Substitutions in a minibinder against a DUF6894 protein

The target is a DUF6894 domain-containing protein from Alphaproteobacteria.

Target sequence: MDRFYFDINDGERLTRDEVGNLCQSRKAMRDAAIKVLPDIARDELPDGDRRDFTVKVRDEGGHYLFQATLSLAAEWLDHQDE

Starting minibinder sequence: SEELERRIKLQKLAAKIQGYANGFPDELIEEFMKELNERAEKLVEEMEKNGASPEEIFEAFLDERDEVFEKYLKKKKELEEEEEEEEEENN

Modelled complex:
């Protein structure tokens, strides 16, 4: 098992993971990073019409290995609220 | 403090990631997070009442988080062993 660090960017602030997590495989690490994105979005939405939520995964050497992004783009189609 | 709350929120999210990374099924994740949230609320309330600094509270939260994670990791392993035994008995 290797230790991976999951840095989170909510579009306003990058928060670096200083603790890290032991993962059984690279696939487990990838799946966990993707699976948490809805939780981040649930906490931040509906604030903002353009939001990017990113999880970046790095190893103990500081090399980024994987990144996943969930994006929102919302707009009024009738343009009355712009 | 708002900074302590933000740090704890991040580490709760990190704990959830750790559960997923270790193969926790969704129902176990929900139980794990519920217990972690309950323990965190009690920990923060008690330590603030006793005059602990935000850093002391955060360090204690990390210890509590690790304890709760280990409890649920053990629970996951026990559930897997029960499933294996049932499959062997039925086969």
């Amino acid at each position: 098992m290797d230790r991976f660090y999951f840095d989170i960017n909510d579009g306003e602030r990058l928060t670096r993971d200083e603790v890290g997590n032991l993962c059984q495989s690279r696939k487990a690490m990838r799946d966990a990073a993707i699976k948490v994105l809805p939780d981040i979005a649930r906490d931040e939405l509906p604030d903002g019409d353009r939001r990017d939520f990113t999880v970046k995964v790095r190893d103990e050497g500081g090399h980024y290995l994987f990144q996943a992004t969930l994006s929102l783009a919302a707009e009024w189609l009738d343009h009355q609220d712009e | 403090s708002e900074e302590l709350e933000r740090r704890i929120k991040l580490q709760k999210l990190a704990a959830k990631i750790q559960g997923y990374a270790n193969g926790f099924p969704d129902e176990l994740i929900e139980e794990f997070m519920k217990e972690l949230n309950e323990r965190a609320e009690k920990l923060v309330e008690e330590m603030e009442k006793n005059g602990a600094s935000p850093e002391e509270i955060f360090e204690a939260f990390l210890d509590e988080r690790d304890e709760v994670f280990e409890k649920y990791l053990k629970k996951k392993k026990e559930l897997e062993e029960e499933e294996e035994e049932e499959e062997e008995e039925n086969n």

All structures and binding effects described here are predicted by a model, and experiments might show something different.

Trial 1 makes the substitution A14Y in the binder's first helix and gives a large predicted gain. Ala14 only grazes the target's Asn21, whereas Tyr14 lies against target residues Phe6, Ile8, Thr15 and Asp17 and hydrogen bonds to the backbone of Phe6. The binder also shifts, bringing its Lys16 against the target's Val36 and its Ala21 into a backbone-to-backbone hydrogen bond with the target's Gln24. Tyrosine probably helps by covering a partly hydrophobic surface that alanine cannot reach. This design becomes the current lead.

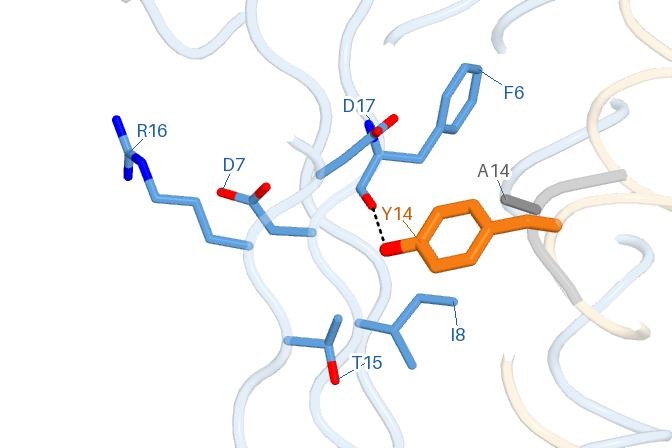
A14Y, with the old side chain in gray, the new one in orange, and target residues Phe6, Ile8, Thr15 and Asp17 among those in blue. Only one of the repeated predictions is pictured each time, with dashes for its possible hydrogen bonds; some don't hold up in repeat predictions, and the text doesn't count them.

Trial 2, A21G, further along the same helix, brings a predicted gain. Glycine keeps the backbone hydrogen bond to the target's Gln24 and gives up alanine's contact with the target's Cys23. Meanwhile, the binder's Ile17 takes over from its Gln18 in resting against the target's Asn21. Removing the methyl group may let the helix settle differently, although the contacts do not establish this. The current lead now carries A14Y and A21G.

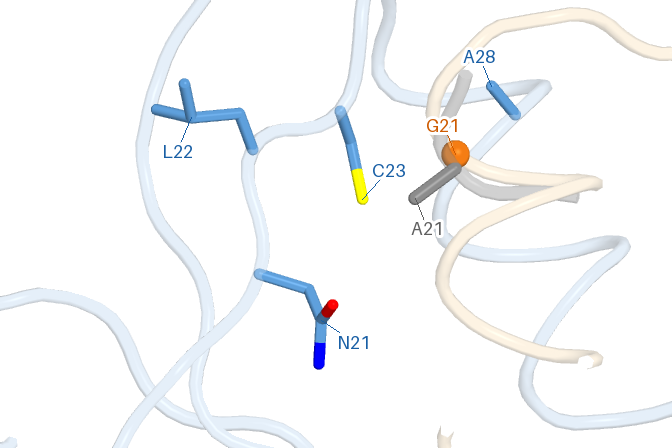
A21G beside target residues Asn21, Leu22, Cys23 and Ala28.

In trial 3, L10Y in the first helix produces a predicted loss. Leu10 rests against the target's Thr15. Tyrosine keeps that contact, reaches the target's Ile8 and hydrogen bonds to its Asp10. These additions do not explain the loss, and they show that more contacts need not make a better design. Leucine stays.

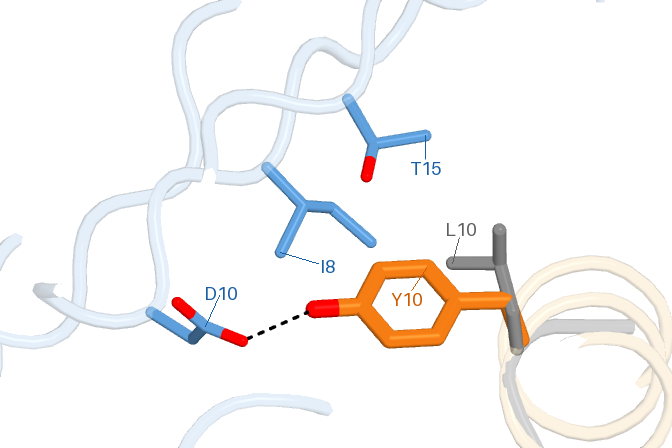
L10Y with target residues Ile8, Asp10 and Thr15.

Trial 4 puts F58R into the third helix, and the result is a predicted loss. Neither side chain has a stable contact with the target, yet the first helix rearranges its contacts. Binder residues Leu13, Lys16 and Ile17 lose the target's Ile8, Val36 and Asn21, respectively, while binder residues Leu13, Gln18 and Asn22 pick up other contacts. A charge in place of a hydrophobic ring may disturb the binder's own packing, and with it the binding face. Phe58 is retained.

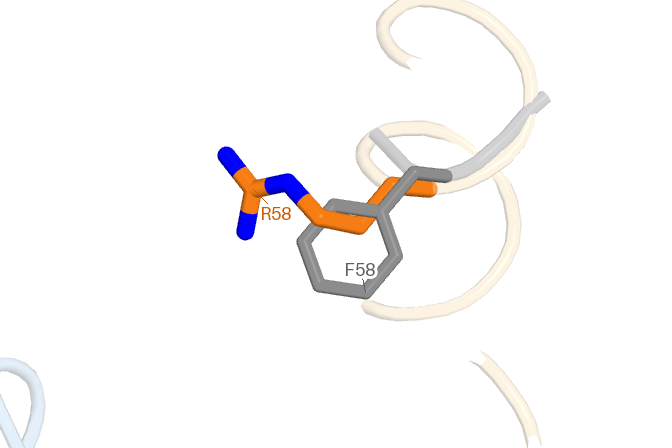
F58R, with the old binder laid onto the new pose and no target residue near enough to draw.

Trial 5, I17Y, causes a large predicted loss. In the current lead, Ile17 projects from the first helix against the target's Phe6, Asn21 and Val36, touching both strand and helix residues. With tyrosine, the binder can no longer be placed reliably on the target. The ring is plausibly too bulky for a space that suits isoleucine, and the substitution is dropped.

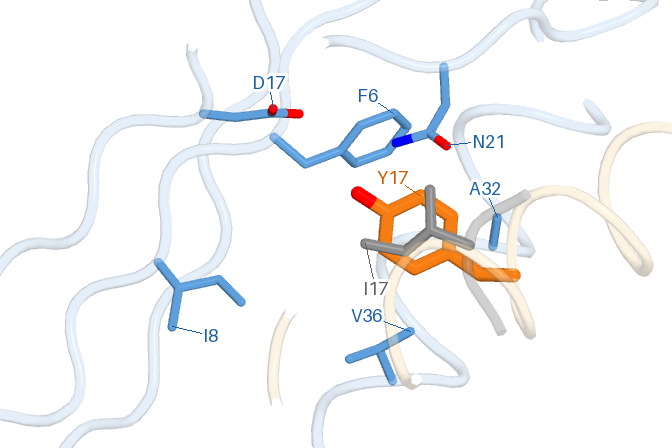
I17Y among target residues including Phe6, Asn21 and Val36.

With Y14N, trial 6 gives a large predicted loss. Asn14 hydrogen bonds to the target's Asp17, but tyrosine's packing against target residues Phe6, Ile8 and Asp17 disappears, as does its bond to the Phe6 backbone. The binder's Gln18 returns to the target's Asn21. A small polar side chain seems unable to replace the surface the ring covers, so Tyr14 stays.

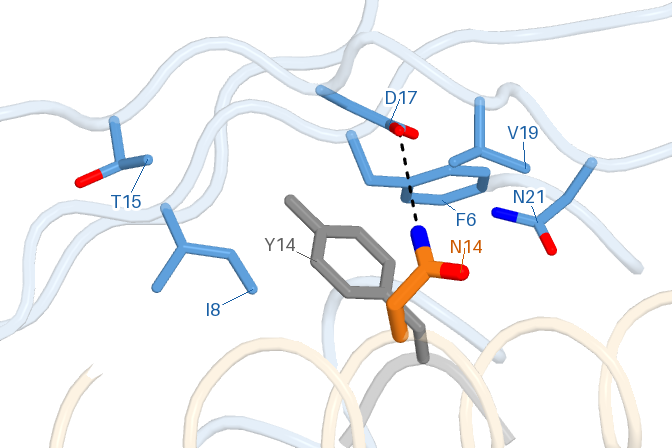
Y14N near target residues including Phe6, Ile8 and Asp17.

Trial 7 tests Y14D, and a large predicted loss follows. Asp14 hydrogen bonds to the target's Asn21 but keeps none of tyrosine's interactions, and the binder's Leu13 loses the target's Ile8. The new carboxylate also sits close to the target's negatively charged Asp17. Repulsion may add to the cost, though the result with neutral asparagine suggests that losing the packing and backbone bond is already enough. The current lead is unchanged.

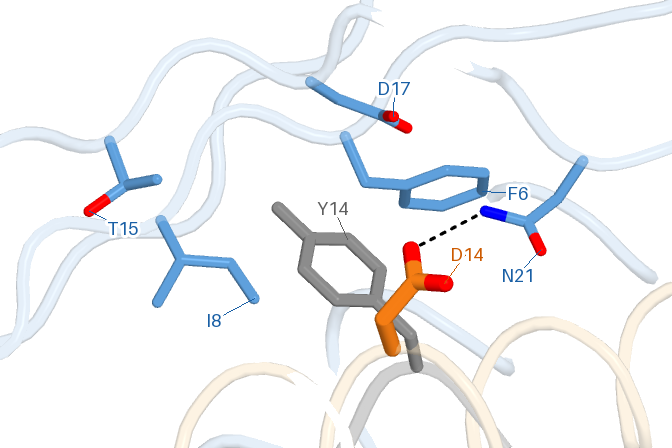
Y14D with target residues Phe6, Ile8, Thr15, Asp17 and Asn21.

In trial 8, Y14M leads to a predicted loss, milder than those of the two small polar replacements. Met14 still lies against the target's Ile8 and Asp17, but it neither touches the target's Phe6 nor bonds to its backbone. A sizeable hydrophobic side chain apparently does part of tyrosine's job. Methionine is not adopted.

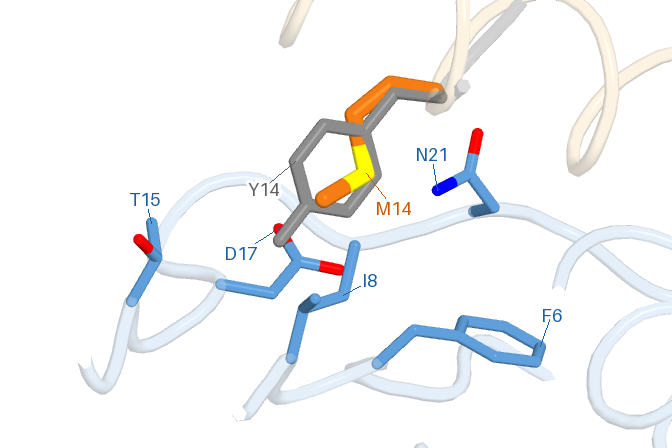
Y14M beside target residues including Phe6, Ile8 and Asp17.

Trial 9, Q18S in the first helix, leaves predicted binding about the same. Gln18 only brushes the target's Asn21, while Ser18 forms a hydrogen bond with it. Such a bond may bring little net benefit, because both partners could otherwise bond to water. The current lead keeps glutamine.

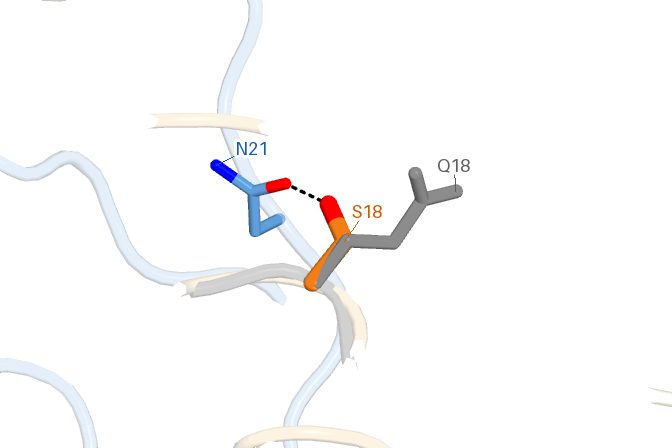
Q18S next to the target's Asn21.

Trial 10 makes Y14F and yields a predicted loss. This substitution removes only the hydroxyl group. Phe14 stays against the target's Ile8 and Asp17, but like methionine it loses both the packing and the backbone hydrogen bond with the target's Phe6. The hydroxyl therefore appears to matter, through the bond itself, through holding the ring in place, or both. Tyr14 is kept.

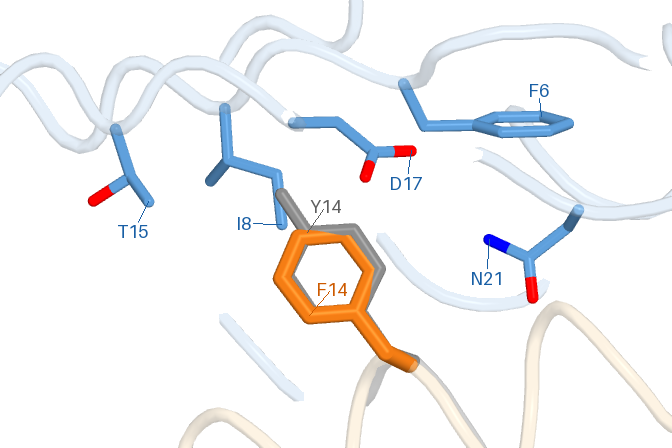
Y14F among target residues including Phe6, Ile8 and Asp17.

For K16M in trial 11, there is no appreciable predicted change. Lys16, in the first helix, lies along the target's Val36 and Asp39 and forms a salt bridge with the latter. Methionine preserves both packing contacts without the charge. This suggests that lysine's long hydrocarbon stem does useful work and that the salt bridge is replaceable. Lysine remains in the current lead.

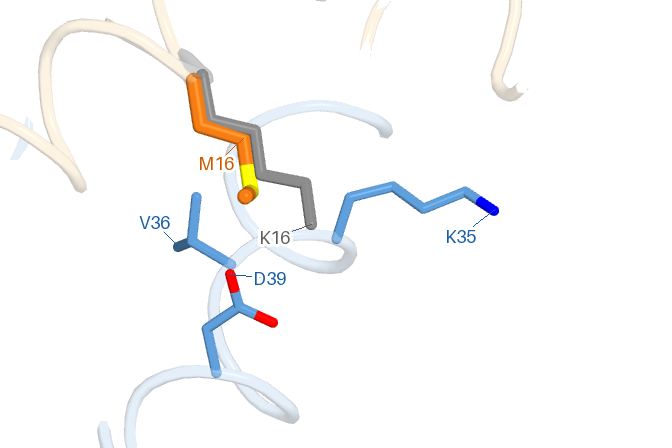
K16M with target residues Lys35, Val36 and Asp39.

Trial 12, I17G, results in a large predicted loss. Glycine removes the side chain that meets the target's Phe6, Asn21 and Val36, and no dependable arrangement of the complex emerges. It probably leaves a hydrophobic gap and may also weaken the helix. Since the larger tyrosine fares badly too, binder position 17 seems to need a nonpolar side chain of fitting size. Ile17 stays.

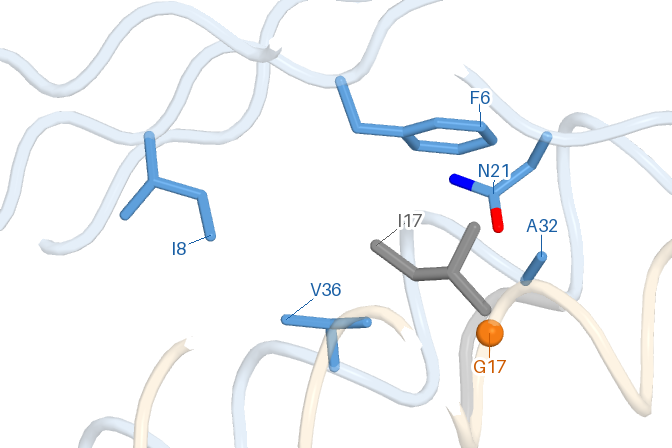
I17G surrounded by target residues Phe6, Ile8, Asn21, Ala32 and Val36.

In trial 13, D26Q in the second helix gives a predicted loss. Asp26 forms a salt bridge with the target's Lys35, whereas the neutral glutamine hardly reaches that residue. The charge pair is the only target interaction seen for Asp26, so unlike binder position 16, this position seems to have no packing to fall back on. Aspartate is retained.

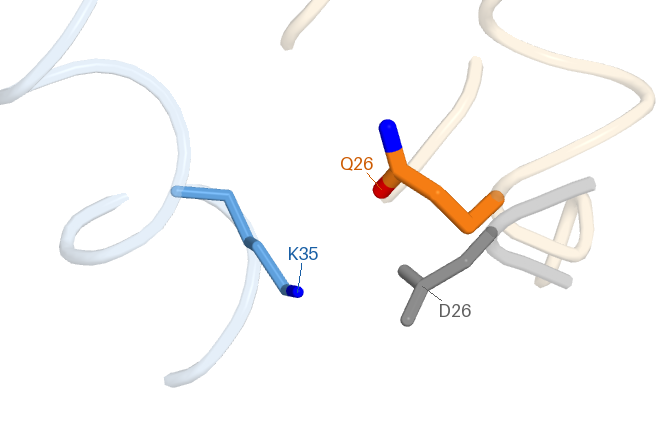
D26Q opposite the target's Lys35.

Trial 14 introduces G21M, and predicted binding holds roughly level. Met21 reaches target residues Phe6, Asn21, Cys23, Met29 and Ala32. However, the backbone hydrogen bond to the target's Gln24 is gone, and the binder's Ile17 no longer meets the target's Asn21. The new packing may simply offset what is lost. Because methionine matches glycine, which improves on alanine, size alone does not explain this position. Gly21 remains.

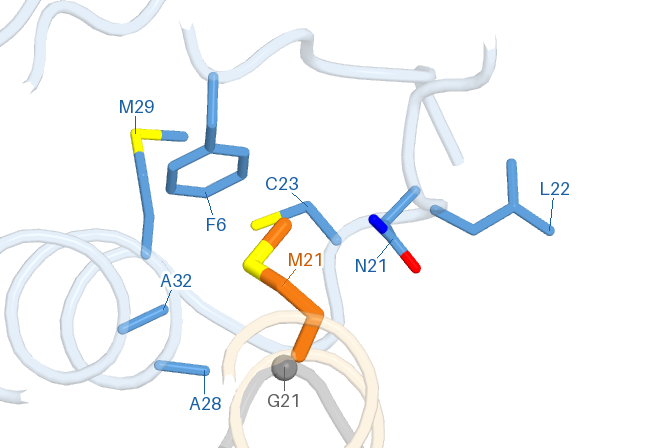
G21M near target residues including Phe6, Asn21, Cys23, Met29 and Ala32.

Trial 15, Y20N in the first helix, makes little predicted difference. Tyr20 leans on Ala32 and Lys35 in the target's helix, and Asn20 keeps only the Ala32 contact. The same exchange is very costly at binder position 14, so the value of a tyrosine evidently depends on where it sits. The current lead keeps Tyr20.

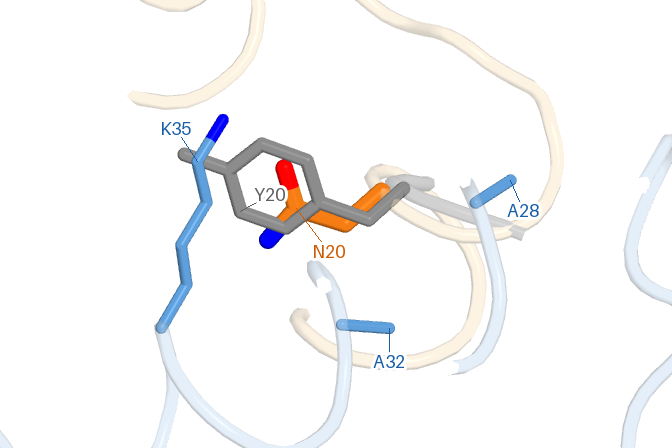
Y20N with target residues Ala28, Ala32 and Lys35.

In trial 16, K76R in the third helix is predicted to be about neutral. Lys76 makes only a glancing contact with the target's Gln24, and Arg76 makes no lasting one. Exchanging long, positively charged side chains at the edge of an interface would be expected to change little. The substitution is not carried forward.

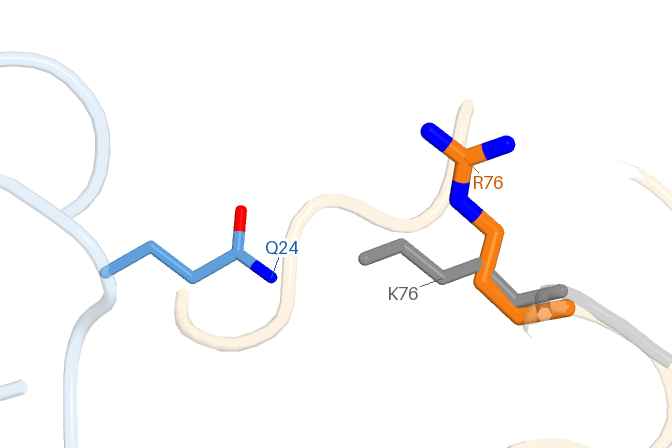
K76R and the target's Gln24.

Trial 17, K76T, brings a predicted loss. Threonine has no persistent contact with the target, while the binder's Asn22 gains a backbone hydrogen bond to the target's Gln24. Arginine gives up lysine's faint contact without penalty, so that contact does not explain the loss. The cause may be the missing positive charge, or the poor fit of a beta-branched residue in a helix. Lys76 stays.

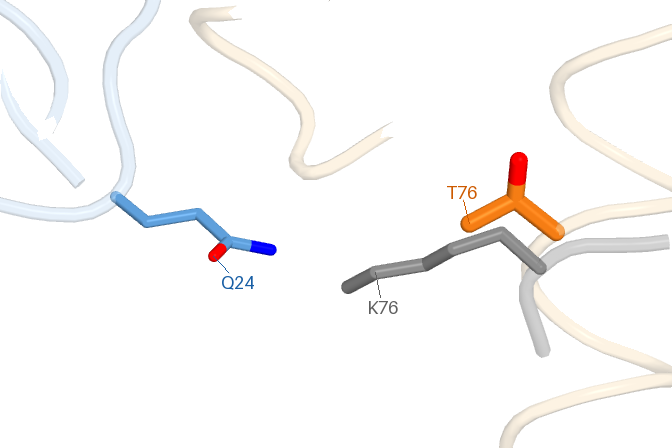
K76T with the target's Gln24.

Trial 18 makes K16N, for a predicted loss. Asn16 hydrogen bonds to the target's Asp39, but loses the salt bridge and the packing against the target's Val36 and Asp39. Methionine also lacks the salt bridge and is tolerated, which points to the lost packing as the likelier cause. Lysine is kept.

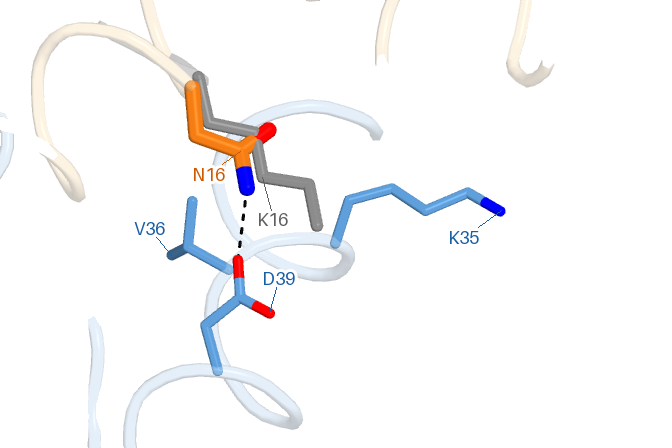
K16N beside target residues Lys35, Val36 and Asp39.

The best design overall is the one from trial 2, carrying A14Y and A21G. It shows a large predicted gain over the start, and its interface is modelled with confidence.

Final sequence: SEELERRIKLQKLYAKIQGYGNGFPDELIEEFMKELNERAEKLVEEMEKNGASPEEIFEAFLDERDEVFEKYLKKKKELEEEEEEEEEENN

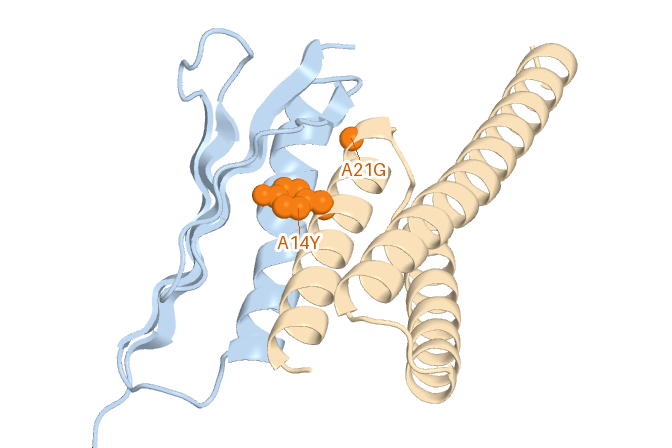
The whole final complex, with the target in pale blue, the binder in pale orange and the substitutions A14Y and A21G as orange spheres.

Against this target, the predictions favor an interface carried by the binder's first helix, above all by positions 14 and 17. Position 14 does best with tyrosine, which covers the target's Phe6, Ile8 and Asp17 and bonds to the Phe6 backbone. Phenylalanine and methionine are only partial replacements, and small polar or acidic residues are much worse. Position 17 favors a medium-sized hydrophobic side chain, here isoleucine, against the target's Phe6 and Val36, and tolerates neither tyrosine nor glycine.

Around this center, the predictions favor a long side chain at binder position 16, charged or not, to lie along the target's Val36 and Asp39, and an acidic residue at binder position 26 to pair with the target's Lys35. Binder position 21 does better with glycine than alanine, with methionine a comparable alternative to glycine, while positions 18 and 20 accept the smaller polar residues tried. Other binder changes the predictions advise against are tyrosine for Leu10, asparagine for Lys16 and, even with little or no target contact, arginine for Phe58 and threonine for Lys76.